The target is a bacteriocin immunity protein from Lactococcus.

Target sequence: MEKFAISNDQEFLEILYNYALNPNIKDRERKIVQLGRKELENKVYSLSVVNRMVASFQREAISSRLSKDTSVLYNSLKDYITRIAS

Starting antibody Fv (H: marks heavy-chain residues and L: light-chain residues, target residues have no prefix, and each chain is numbered sequentially): VH: EVKLVESGGGLVKPGGSLKLSCAASGFKFNPMPMSWVRQTPEKRLEWVATINHGGSQQYSLDSVKGRFTFFRDNARNTLYLQMSSLRSEDTAMYFCSRGRPYIRFAYWGQGTLVTVSS VL: DVLMTQTPLSLPVGLGDQASISCRSSQSLLDDDDDTYLEWYLQKPGQSPKLLIYKVSNRDSGVPDRFSGSGSGTDFTLKISRVEAEDLGVYYCFQYTHYPYTFGGGTKLEIK

This is the structural model for those sequences.
């Protein structure tokens, strides 16, 4: 299962910026990413952003499968929450 | 400082193959997205492909799909472009590039020349 | 594909003159998140392109304030208020609001 580590807020912002521009993700997934990017730009606490994005992707996954690229992001965000919570 | 060095260009006949490399240093290579941009002899610039962190998320011009394979080796800090079924219109200077937030091509290498000619 | 049309193709100027370069897109570059991903690059002879302006009007670090970008929708302009010798070369606009990402054809700024 593919994932990546998120090391800091600047890296997180760059990841979301690039995901928002990825043509291979679904429009609803892009909206979730765009909101997260804007929240980071406005200095919202990054764990809050991650939690909101994970919840939003979970709701999307109930009605349909996430795109391949978005699944990688989702797994990476879940891994980030697990590391912070311990 | 960010440094990008392309290599592997040369002269090939139509239908031939060539592998380009882009050696990167001066930044954390993984998970940074990387791109290929080419410049034709007419000096027209053309975005070719972007490979996101991890290498599995990539997108490219339709005209190169099936002919060009893009991959990265994060252990070697190197981006690769494997070209096959080359055509004369693929003749160009090939640049690799790294972006920053809101900037698609913030850093560029010097380029490597690919010439496809009979 | 979004066609990016630059005018003029060649712009002869005297040193110290103002220069103005136009970039027009075949579709609006305003995305559904109110961002406009329009960039300007300069390529000096024998060099790789270098970023000048991102998101229409933001100068990259180290770019002199005599460079300014403006525009919206489909019409964009790069202005140089007082041209210097180091400004000579070919200017490209670039859009990545829409896939596939596309460059303008270039404008050569040269001494008249």
């Amino acid at each position: 299962m593919e994932k990546f580590a998120i090391s800091n807020d600047q890296e997180f912002l760059e990841i979301l910026y690039n995901y928002a521009l990825n043509p291979n993700i679904k429009d609803r997934e892009r909206k979730i990413v765009q909101l997260g990017r804007k929240e980071l730009e406005n200095k919202v606490y990054s764990l809050s952003v991650v939690n909101r994005m994970v919840a939003s992707f979970q709701r999307e996954a109930i009605s349909s499968r996430l795109s391949k690229d978005t699944s990688v992001l989702y797994n990476s965000l879940k891994d980030y929450i697990t590391r912070i919570a311990s | 400082e960010v440094k990008l060095v392309e290599s592997g260009g040369g002269l090939v006949k139509p239908g031939g193959s060539l592998k380009l490399s882009c050696a990167a240093s001066g930044f954390k290579f993984n998970p940074m997205p990387m791109s290929w941009v080419r410049q034709t002899p007419e000096k027209r610039l053309e975005w070719v492909a972007t490979i996101n962190h991890g290498g599995s998320q990539q997108y490219s011009l339709d005209s190169v799909k099936g002919r060009f394979t893009f991959f990265r080796d994060n252990a070697r800090n190197t981006l690769y472009l494997q070209m096959s079924s080359l055509r004369s219109e693929d003749t160009a200077m090939y640049f690799c590039s790294r972006g920053r937030p809101y900037i698609r091509f913030a850093y560029w290498g010097q380029g490597t020349l690919v010439t496809v000619s009979s | 594909d979004v066609l990016m049309t630059q005018t003029p193709l060649s712009l002869p100027v005297g040193l110290g003159d103002q220069a103005s370069i136009s970039c027009r897109s075949s579709q609006s570059l305003l995305d559904d998140d109110d961002d406009t991903y329009l960039e300007w690059y300069l390529q000096k002879p024998g060099q790789s392109p270098k970023l000048l302006i991102y998101k229409v009007s933001n100068r990259d670090s180290g770019v002199p304030d005599r460079f300014s970008g403006s525009g919206s929708g489909t019409d964009f302009t790069l202005k140089i208020s007082r041209v210097e010798a180091e400004d000579l070369g070919v200017y490209y606009c670039f859009q990545y609001t829409h896939y596939p990402y596309t460059f303008g054809g270039g404008t050569k700024l040269e001494i008249k």

All structures and binding outcomes here come from computation, and none has been measured.

Problem: H:P33, in CDR-H1, rests against the target's N18. Is the H:P33R variant a predicted improvement over the running best, here the starting design?

Solution: No, it is a large step backward. The model finds no reliable placement for the variant. A long, charged arginine probably cannot fit where the compact proline meets the target helix.

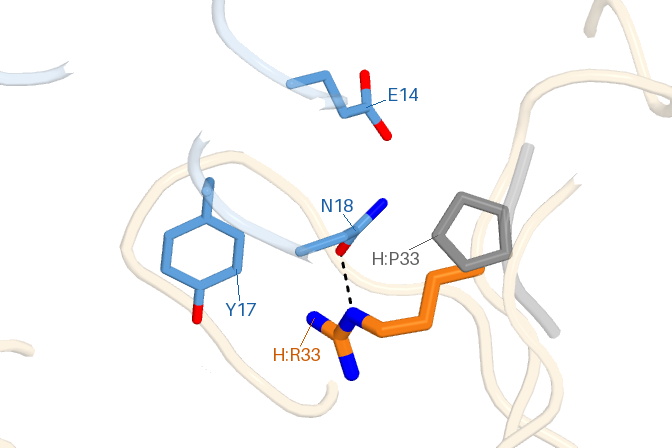
H:P33R near target E14, Y17 and N18, with the old side chain gray, the new one orange and target residues blue. These views use one predicted model apiece and draw its polar contacts as dashes; the text counts only contacts that most of the models share.

Problem: L:D32, in CDR-L1, forms a salt bridge with K31. Which is predicted to bind more strongly, L:D32W or the running best?

Solution: The running best, by a wide margin. The variant's binding position is uncertain. Tryptophan removes a negative charge and adds a large ring to an acidic loop facing basic residues, and either change could be responsible.

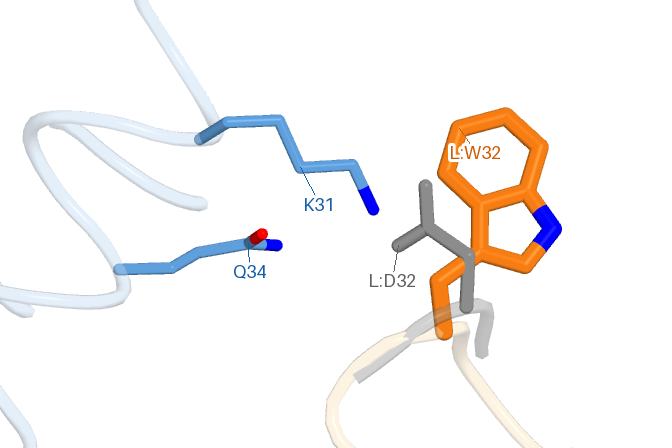
L:D32W, laid onto the earlier design's pose, with target K31 and Q34.

Problem: H:N52, in CDR-H2, only grazes N18 and N22. Does H:N52F leave predicted binding better or worse than the running best?

Solution: Far better. The phenylalanine lies against N18 and Y19, probably filling space that asparagine leaves underused. Nearby, H:K28 gains a hydrogen bond to the A5 backbone, and H:K28 and H:M32 take over from H:P31 in packing against E11. H:N52F joins the running best.

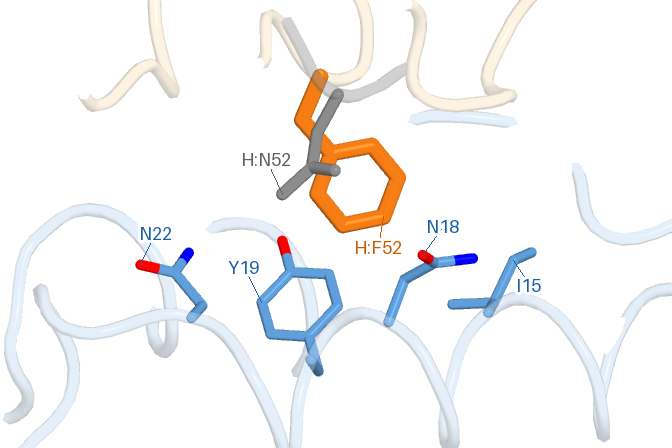
H:N52F with target I15, N18, Y19 and N22.

Problem: H:R100, in CDR-H3, makes only glancing contact with E14 and Y17. Is H:R100G expected to bind more tightly or more loosely than the running best?

Solution: Much more loosely, and the model cannot dock it with confidence. Such light contacts do not explain the loss. Arginine may support the loop's shape or supply useful charge near E14.

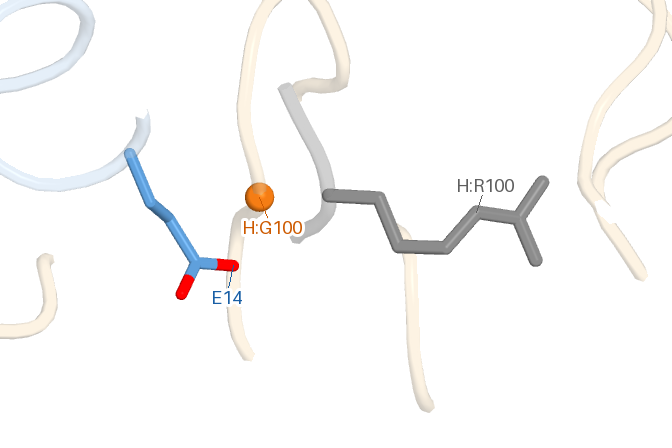
H:R100G with target E14.

Problem: H:P31, in CDR-H1, nestles against F4 and I15. Does H:P31K improve on the running best in predicted binding?

Solution: No, it is a step backward. The lysine hydrogen-bonds to S7 and forms a salt bridge with E11, but the nonpolar contacts go, and H:K28 loses its bonds to A5 and S7 and its packing on E11. The two lysines seem to compete for the same partners.

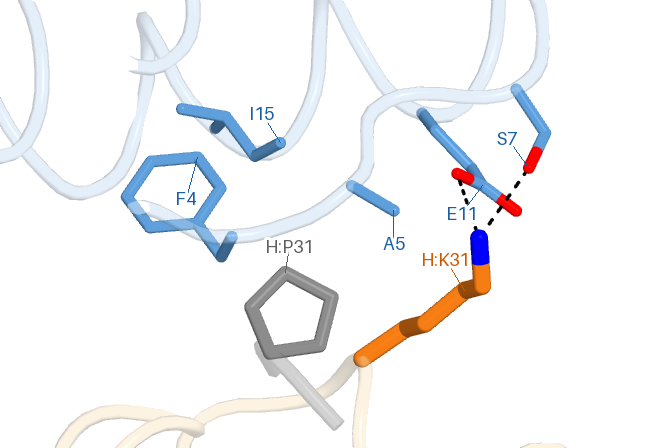
H:P31K with target F4, A5, S7, E11 and I15.

Problem: H:R104, in CDR-H3, hydrogen-bonds to N18. How does H:R104Y rank against the running best in predicted affinity?

Solution: The running best is much stronger. Tyrosine touches L21 instead of bonding to N18, while L:Y37 loses a hydrogen bond to R37 and L:Y96 its packing against Y17. The ring probably disturbs the neighboring light-chain tyrosines.

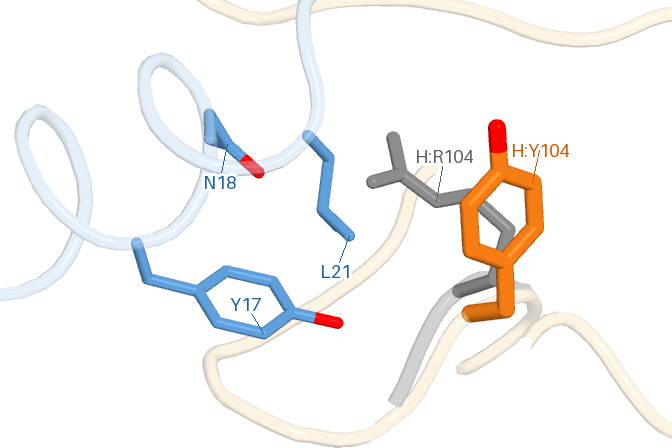
H:R104Y with target Y17, N18 and L21.

Problem: H:K28, in CDR-H1, hydrogen-bonds to S7 and the A5 backbone and lies along E11, forming a salt bridge. Is modelled binding better or worse with H:K28Q than with the running best?

Solution: Far worse. Glutamine hydrogen-bonds to S7 and E11, but the salt bridge and A5 bond are gone, as is the bond from L:Y37 to R37. Neutral hydrogen bonds appear to be a poor replacement for a positive charge here.

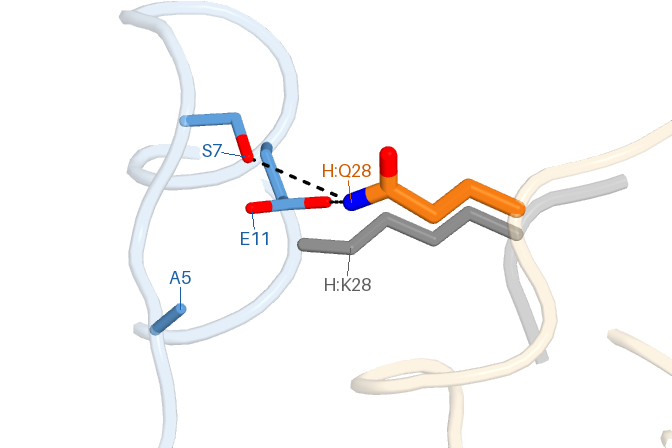
H:K28Q with target A5, S7 and E11.

Problem: H:R98, at the base of CDR-H3, forms a salt bridge with E14. Should we expect H:R98P to bind more tightly or more loosely than the running best?

Solution: Much more loosely. Proline makes no lasting target contact, and H:K28 loses its hydrogen bonds, despite some added packing from H:P31, H:F52 and H:H53. The missing charge probably matters, and proline's constrained backbone may also distort the loop.

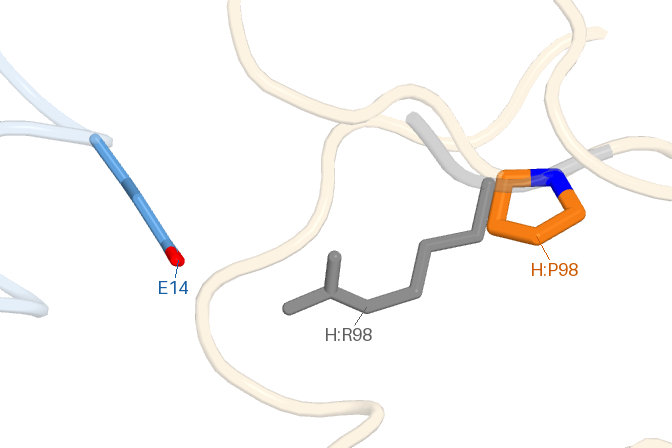
H:R98P with target E14.

Problem: H:S56, in CDR-H2, hydrogen-bonds to E2. Is H:S56V a predicted improvement over the running best?

Solution: No, it is a major setback. Valine has no hydroxyl to offer E2 and sits against N24 instead. H:F52 moves from N18 and Y19 to N22 and P23, suggesting that the small polar residue helps keep this loop in register.

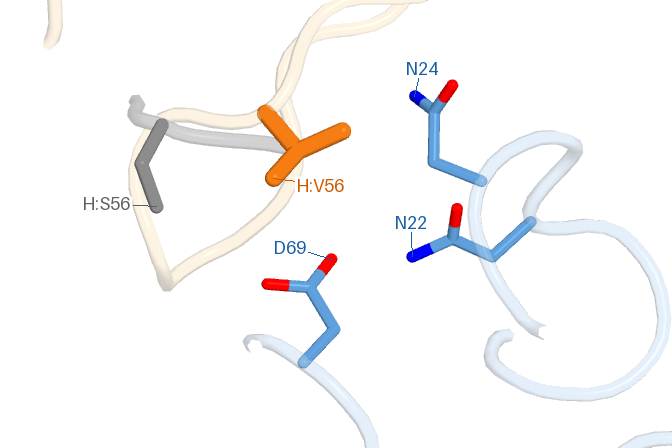
H:S56V, with the old binder laid onto the new pose, and target N22, N24 and D69.

Problem: H:Y59, in CDR-H2, covers N22 and P23. Which has the stronger predicted binding, H:Y59L or the running best?

Solution: The running best, by far. Leucine keeps only P23. Although L:Y37 gains contact with Y17, H:F52 loses Y19 and H:K28 loosens its hold. A broad, flat ring probably fits this target loop better than a branched side chain.

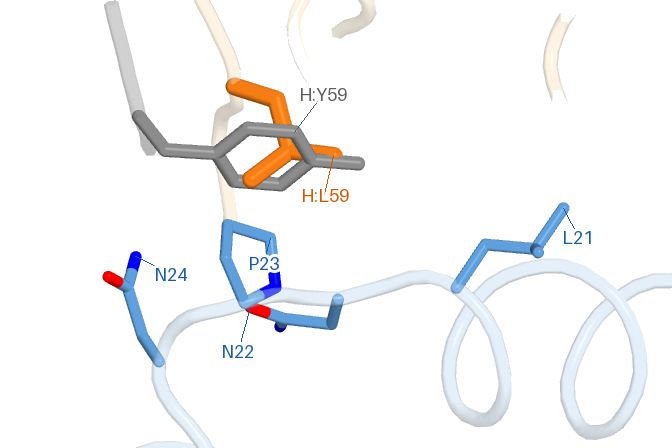
H:Y59L with target L21, N22, P23 and N24.

Problem: H:R100 lightly brushes E14 and Y17 from CDR-H3. Does H:R100W make predicted binding better or worse than the running best?

Solution: Far worse, with no dependable model of the complex. Since both glycine and tryptophan fall short, bulk alone seems insufficient. Arginine's charge or its particular shape may be what counts.

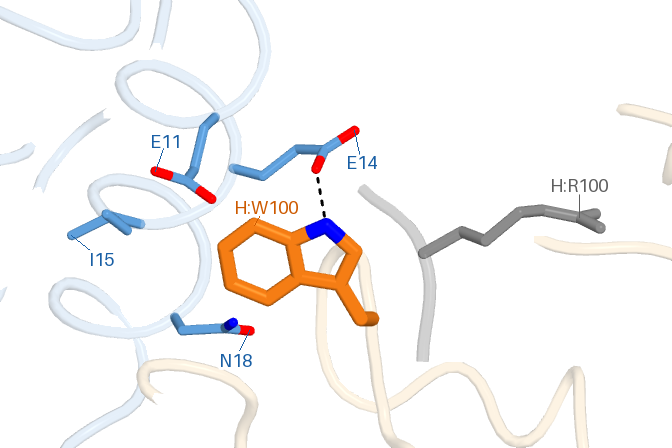
H:R100W with target E11, E14, I15 and N18.

Problem: H:Q57, in CDR-H2, hydrogen-bonds to Y19 and touches D69 and V72. Is H:Q57V predicted to hold the target more tightly or more loosely than the running best?

Solution: Far more loosely. Valine only skims N24, H:S56 now bonds to N24, and H:F52 again leaves N18 and Y19 for N22 and P23. Glutamine's reach and polar tip probably help position CDR-H2.

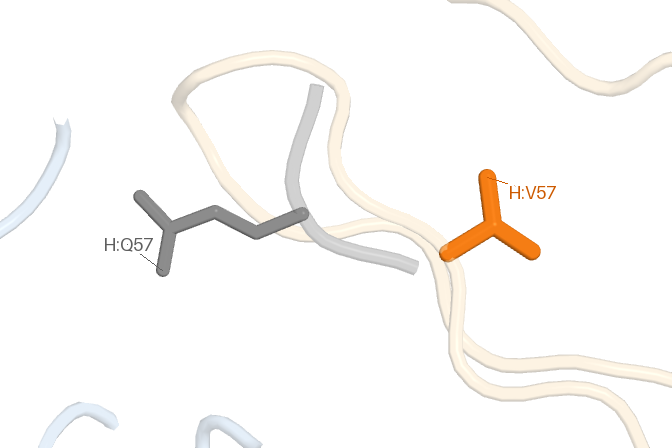
H:Q57V, with the old binder laid onto the new pose and no target residue near enough to draw.

Problem: H:K28 links CDR-H1 to A5, S7 and E11. Does the model make H:K28Y an improvement over the running best?

Solution: No, it falls far behind. Tyrosine finds no stable partner on the target. H:I103 also loses its backbone hydrogen bond to Y17, though L:Y37 gains packing there. As with glutamine, the result suggests a need for a flexible, positive side chain beside E11.

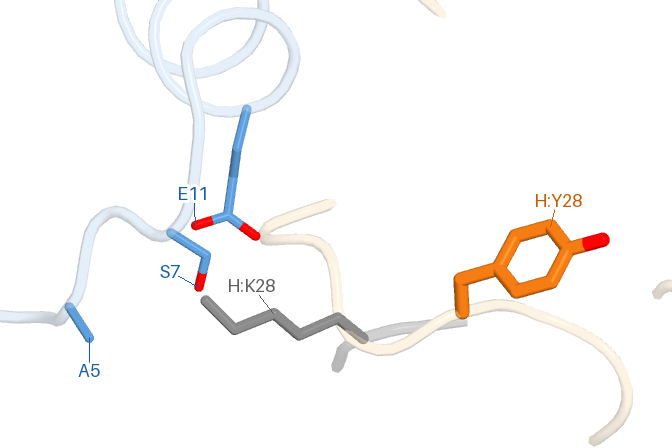
H:K28Y with target A5, S7 and E11.

Problem: H:Y102, in CDR-H3, lies against Y17 and E41 and hydrogen-bonds to E41. Which ranks higher in predicted affinity, H:Y102R or the running best?

Solution: The running best is far ahead. Arginine touches both residues, hydrogen-bonds to Y17 and forms a salt bridge with E41. However, H:I103 loses its backbone bond to Y17, and H:K28 loses its A5 bond and E11 packing. The aromatic ring may seat the loop in a way that a charge pair cannot.

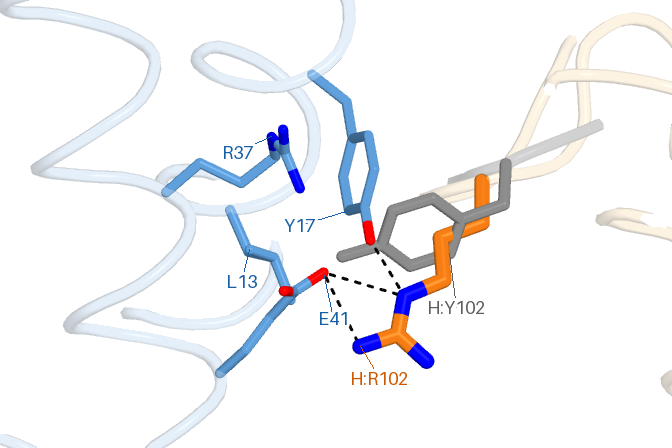
H:Y102R with target L13, Y17, R37 and E41.

Problem: The ring of H:Y59 spans N22 and P23 from CDR-H2. Is computed binding better or worse for H:Y59Q than for the running best?

Solution: Much worse, and the variant cannot be placed reliably. Neither nonpolar leucine nor polar glutamine replaces tyrosine, which points to the ring itself as the useful feature.

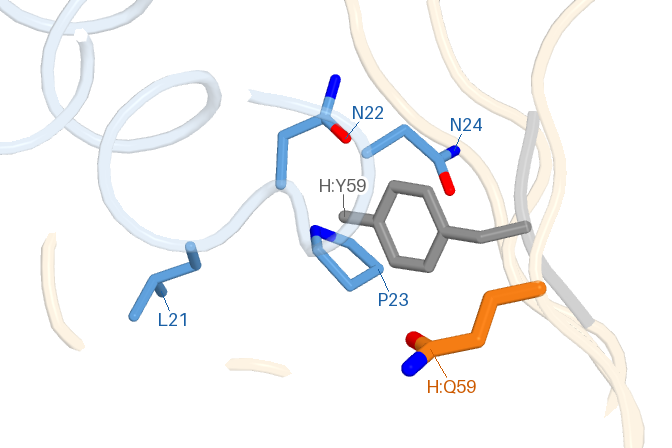
H:Y59Q with target L21, N22, P23 and N24.

Problem: H:P101, in CDR-H3, sits against E14. Is H:P101L expected to bind more tightly or more loosely than the running best?

Solution: More tightly. Leucine reaches L13 and Y17, likely a better match for a nonpolar side chain. L:D33 gains a hydrogen bond to Q34 and L:Y37 packs against Y17. The predicted gain comes despite losing the bond from H:K28 to A5 and the salt bridges from L:D32 to K31 and L:D33 to R37. H:P101L joins H:N52F in the running best.

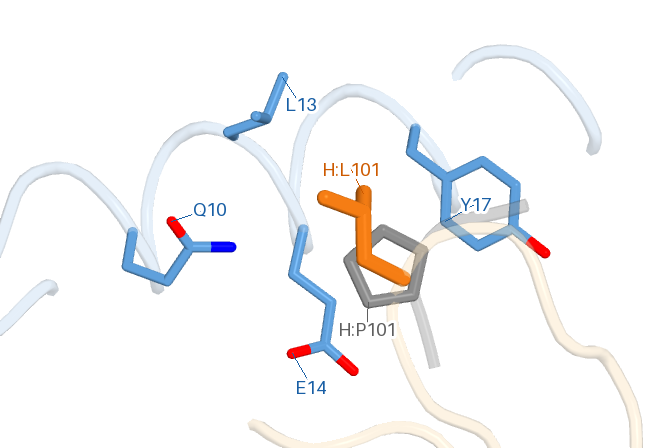
H:P101L with target Q10, L13, E14 and Y17.

Problem: H:R100, now beside H:L101, still just grazes E14 and Y17. Is H:R100G a predicted improvement over this running best?

Solution: No, it is a step backward, though a smaller one than before. Glycine lies loosely near E14, Y17 and N18. H:L101 picks up E14, but H:I103 loses its backbone bond to Y17. This fits the idea that arginine helps hold the loop in shape.

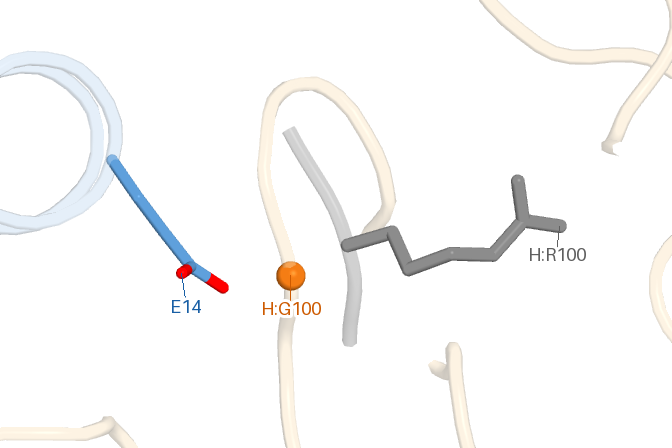
H:R100G in the H:L101 background, with target E14.

Problem: H:P31, in CDR-H1, now touches F4, E11 and I15. Which is predicted to bind more strongly, H:P31K or the running best?

Solution: Neither; they look equivalent. The lysine again bonds to S7 and pairs with E11, while H:K28 loses its E11 salt bridge and packing and H:M32 also leaves E11. L:D33 regains its salt bridge with R37. One lysine seems mostly to displace the other, and the contacts do not clearly explain why the exchange costs less this time. The running best keeps proline.

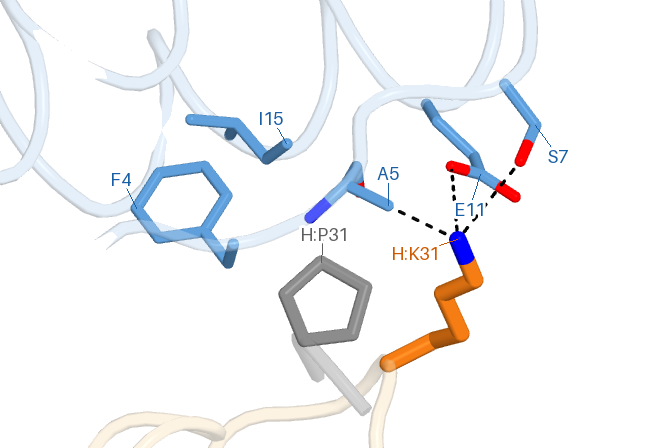
H:P31K in the H:L101 background, with target F4, A5, S7, E11 and I15.

The best design overall carries H:N52F and H:P101L. It is predicted to bind far better than the starting design, and its interface is modelled with confidence.

Final sequences: VH: EVKLVESGGGLVKPGGSLKLSCAASGFKFNPMPMSWVRQTPEKRLEWVATIFHGGSQQYSLDSVKGRFTFFRDNARNTLYLQMSSLRSEDTAMYFCSRGRLYIRFAYWGQGTLVTVSS VL: DVLMTQTPLSLPVGLGDQASISCRSSQSLLDDDDDTYLEWYLQKPGQSPKLLIYKVSNRDSGVPDRFSGSGSGTDFTLKISRVEAEDLGVYYCFQYTHYPYTFGGGTKLEIK

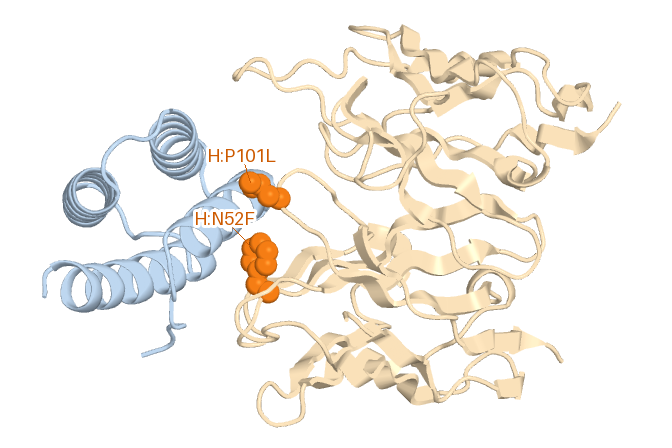
The final complex, with the target pale blue, the binder pale orange and the side chains that differ from the start as orange spheres.

The predictions favor a binder that packs closely along the target helix running from E11 to L21. An aromatic ring at H:52 covers N18 and Y19, and a leucine at H:101 reaches L13 and Y17. Tyrosines are preferred at H:59, over N22 and P23, and at H:102, against Y17 and E41. L:Y37 and L:Y96 also pack around Y17 and L21, although no variant tests them.

Around this core, the predictions favor charged and polar side chains: lysine at H:28 for E11, arginines at H:98 and H:100 near E14, and arginine at H:104 for N18. Serine at H:56 and glutamine at H:57 appear to keep CDR-H2 aligned. The acidic CDR-L1 faces Q34, R37 and K38 through L:D33 and L:D35, and aspartate is preferred to tryptophan at L:32 even though its salt bridge is absent from the final model.

The predictions argue against a long side chain at H:33, valine at H:56 or H:57, and giving up the positive charges or the tested tyrosine rings. A new salt bridge is no guarantee of a predicted gain: a second lysine at H:31 appears to compete with the first, and arginine at H:102 does far worse than the tyrosine it replaces.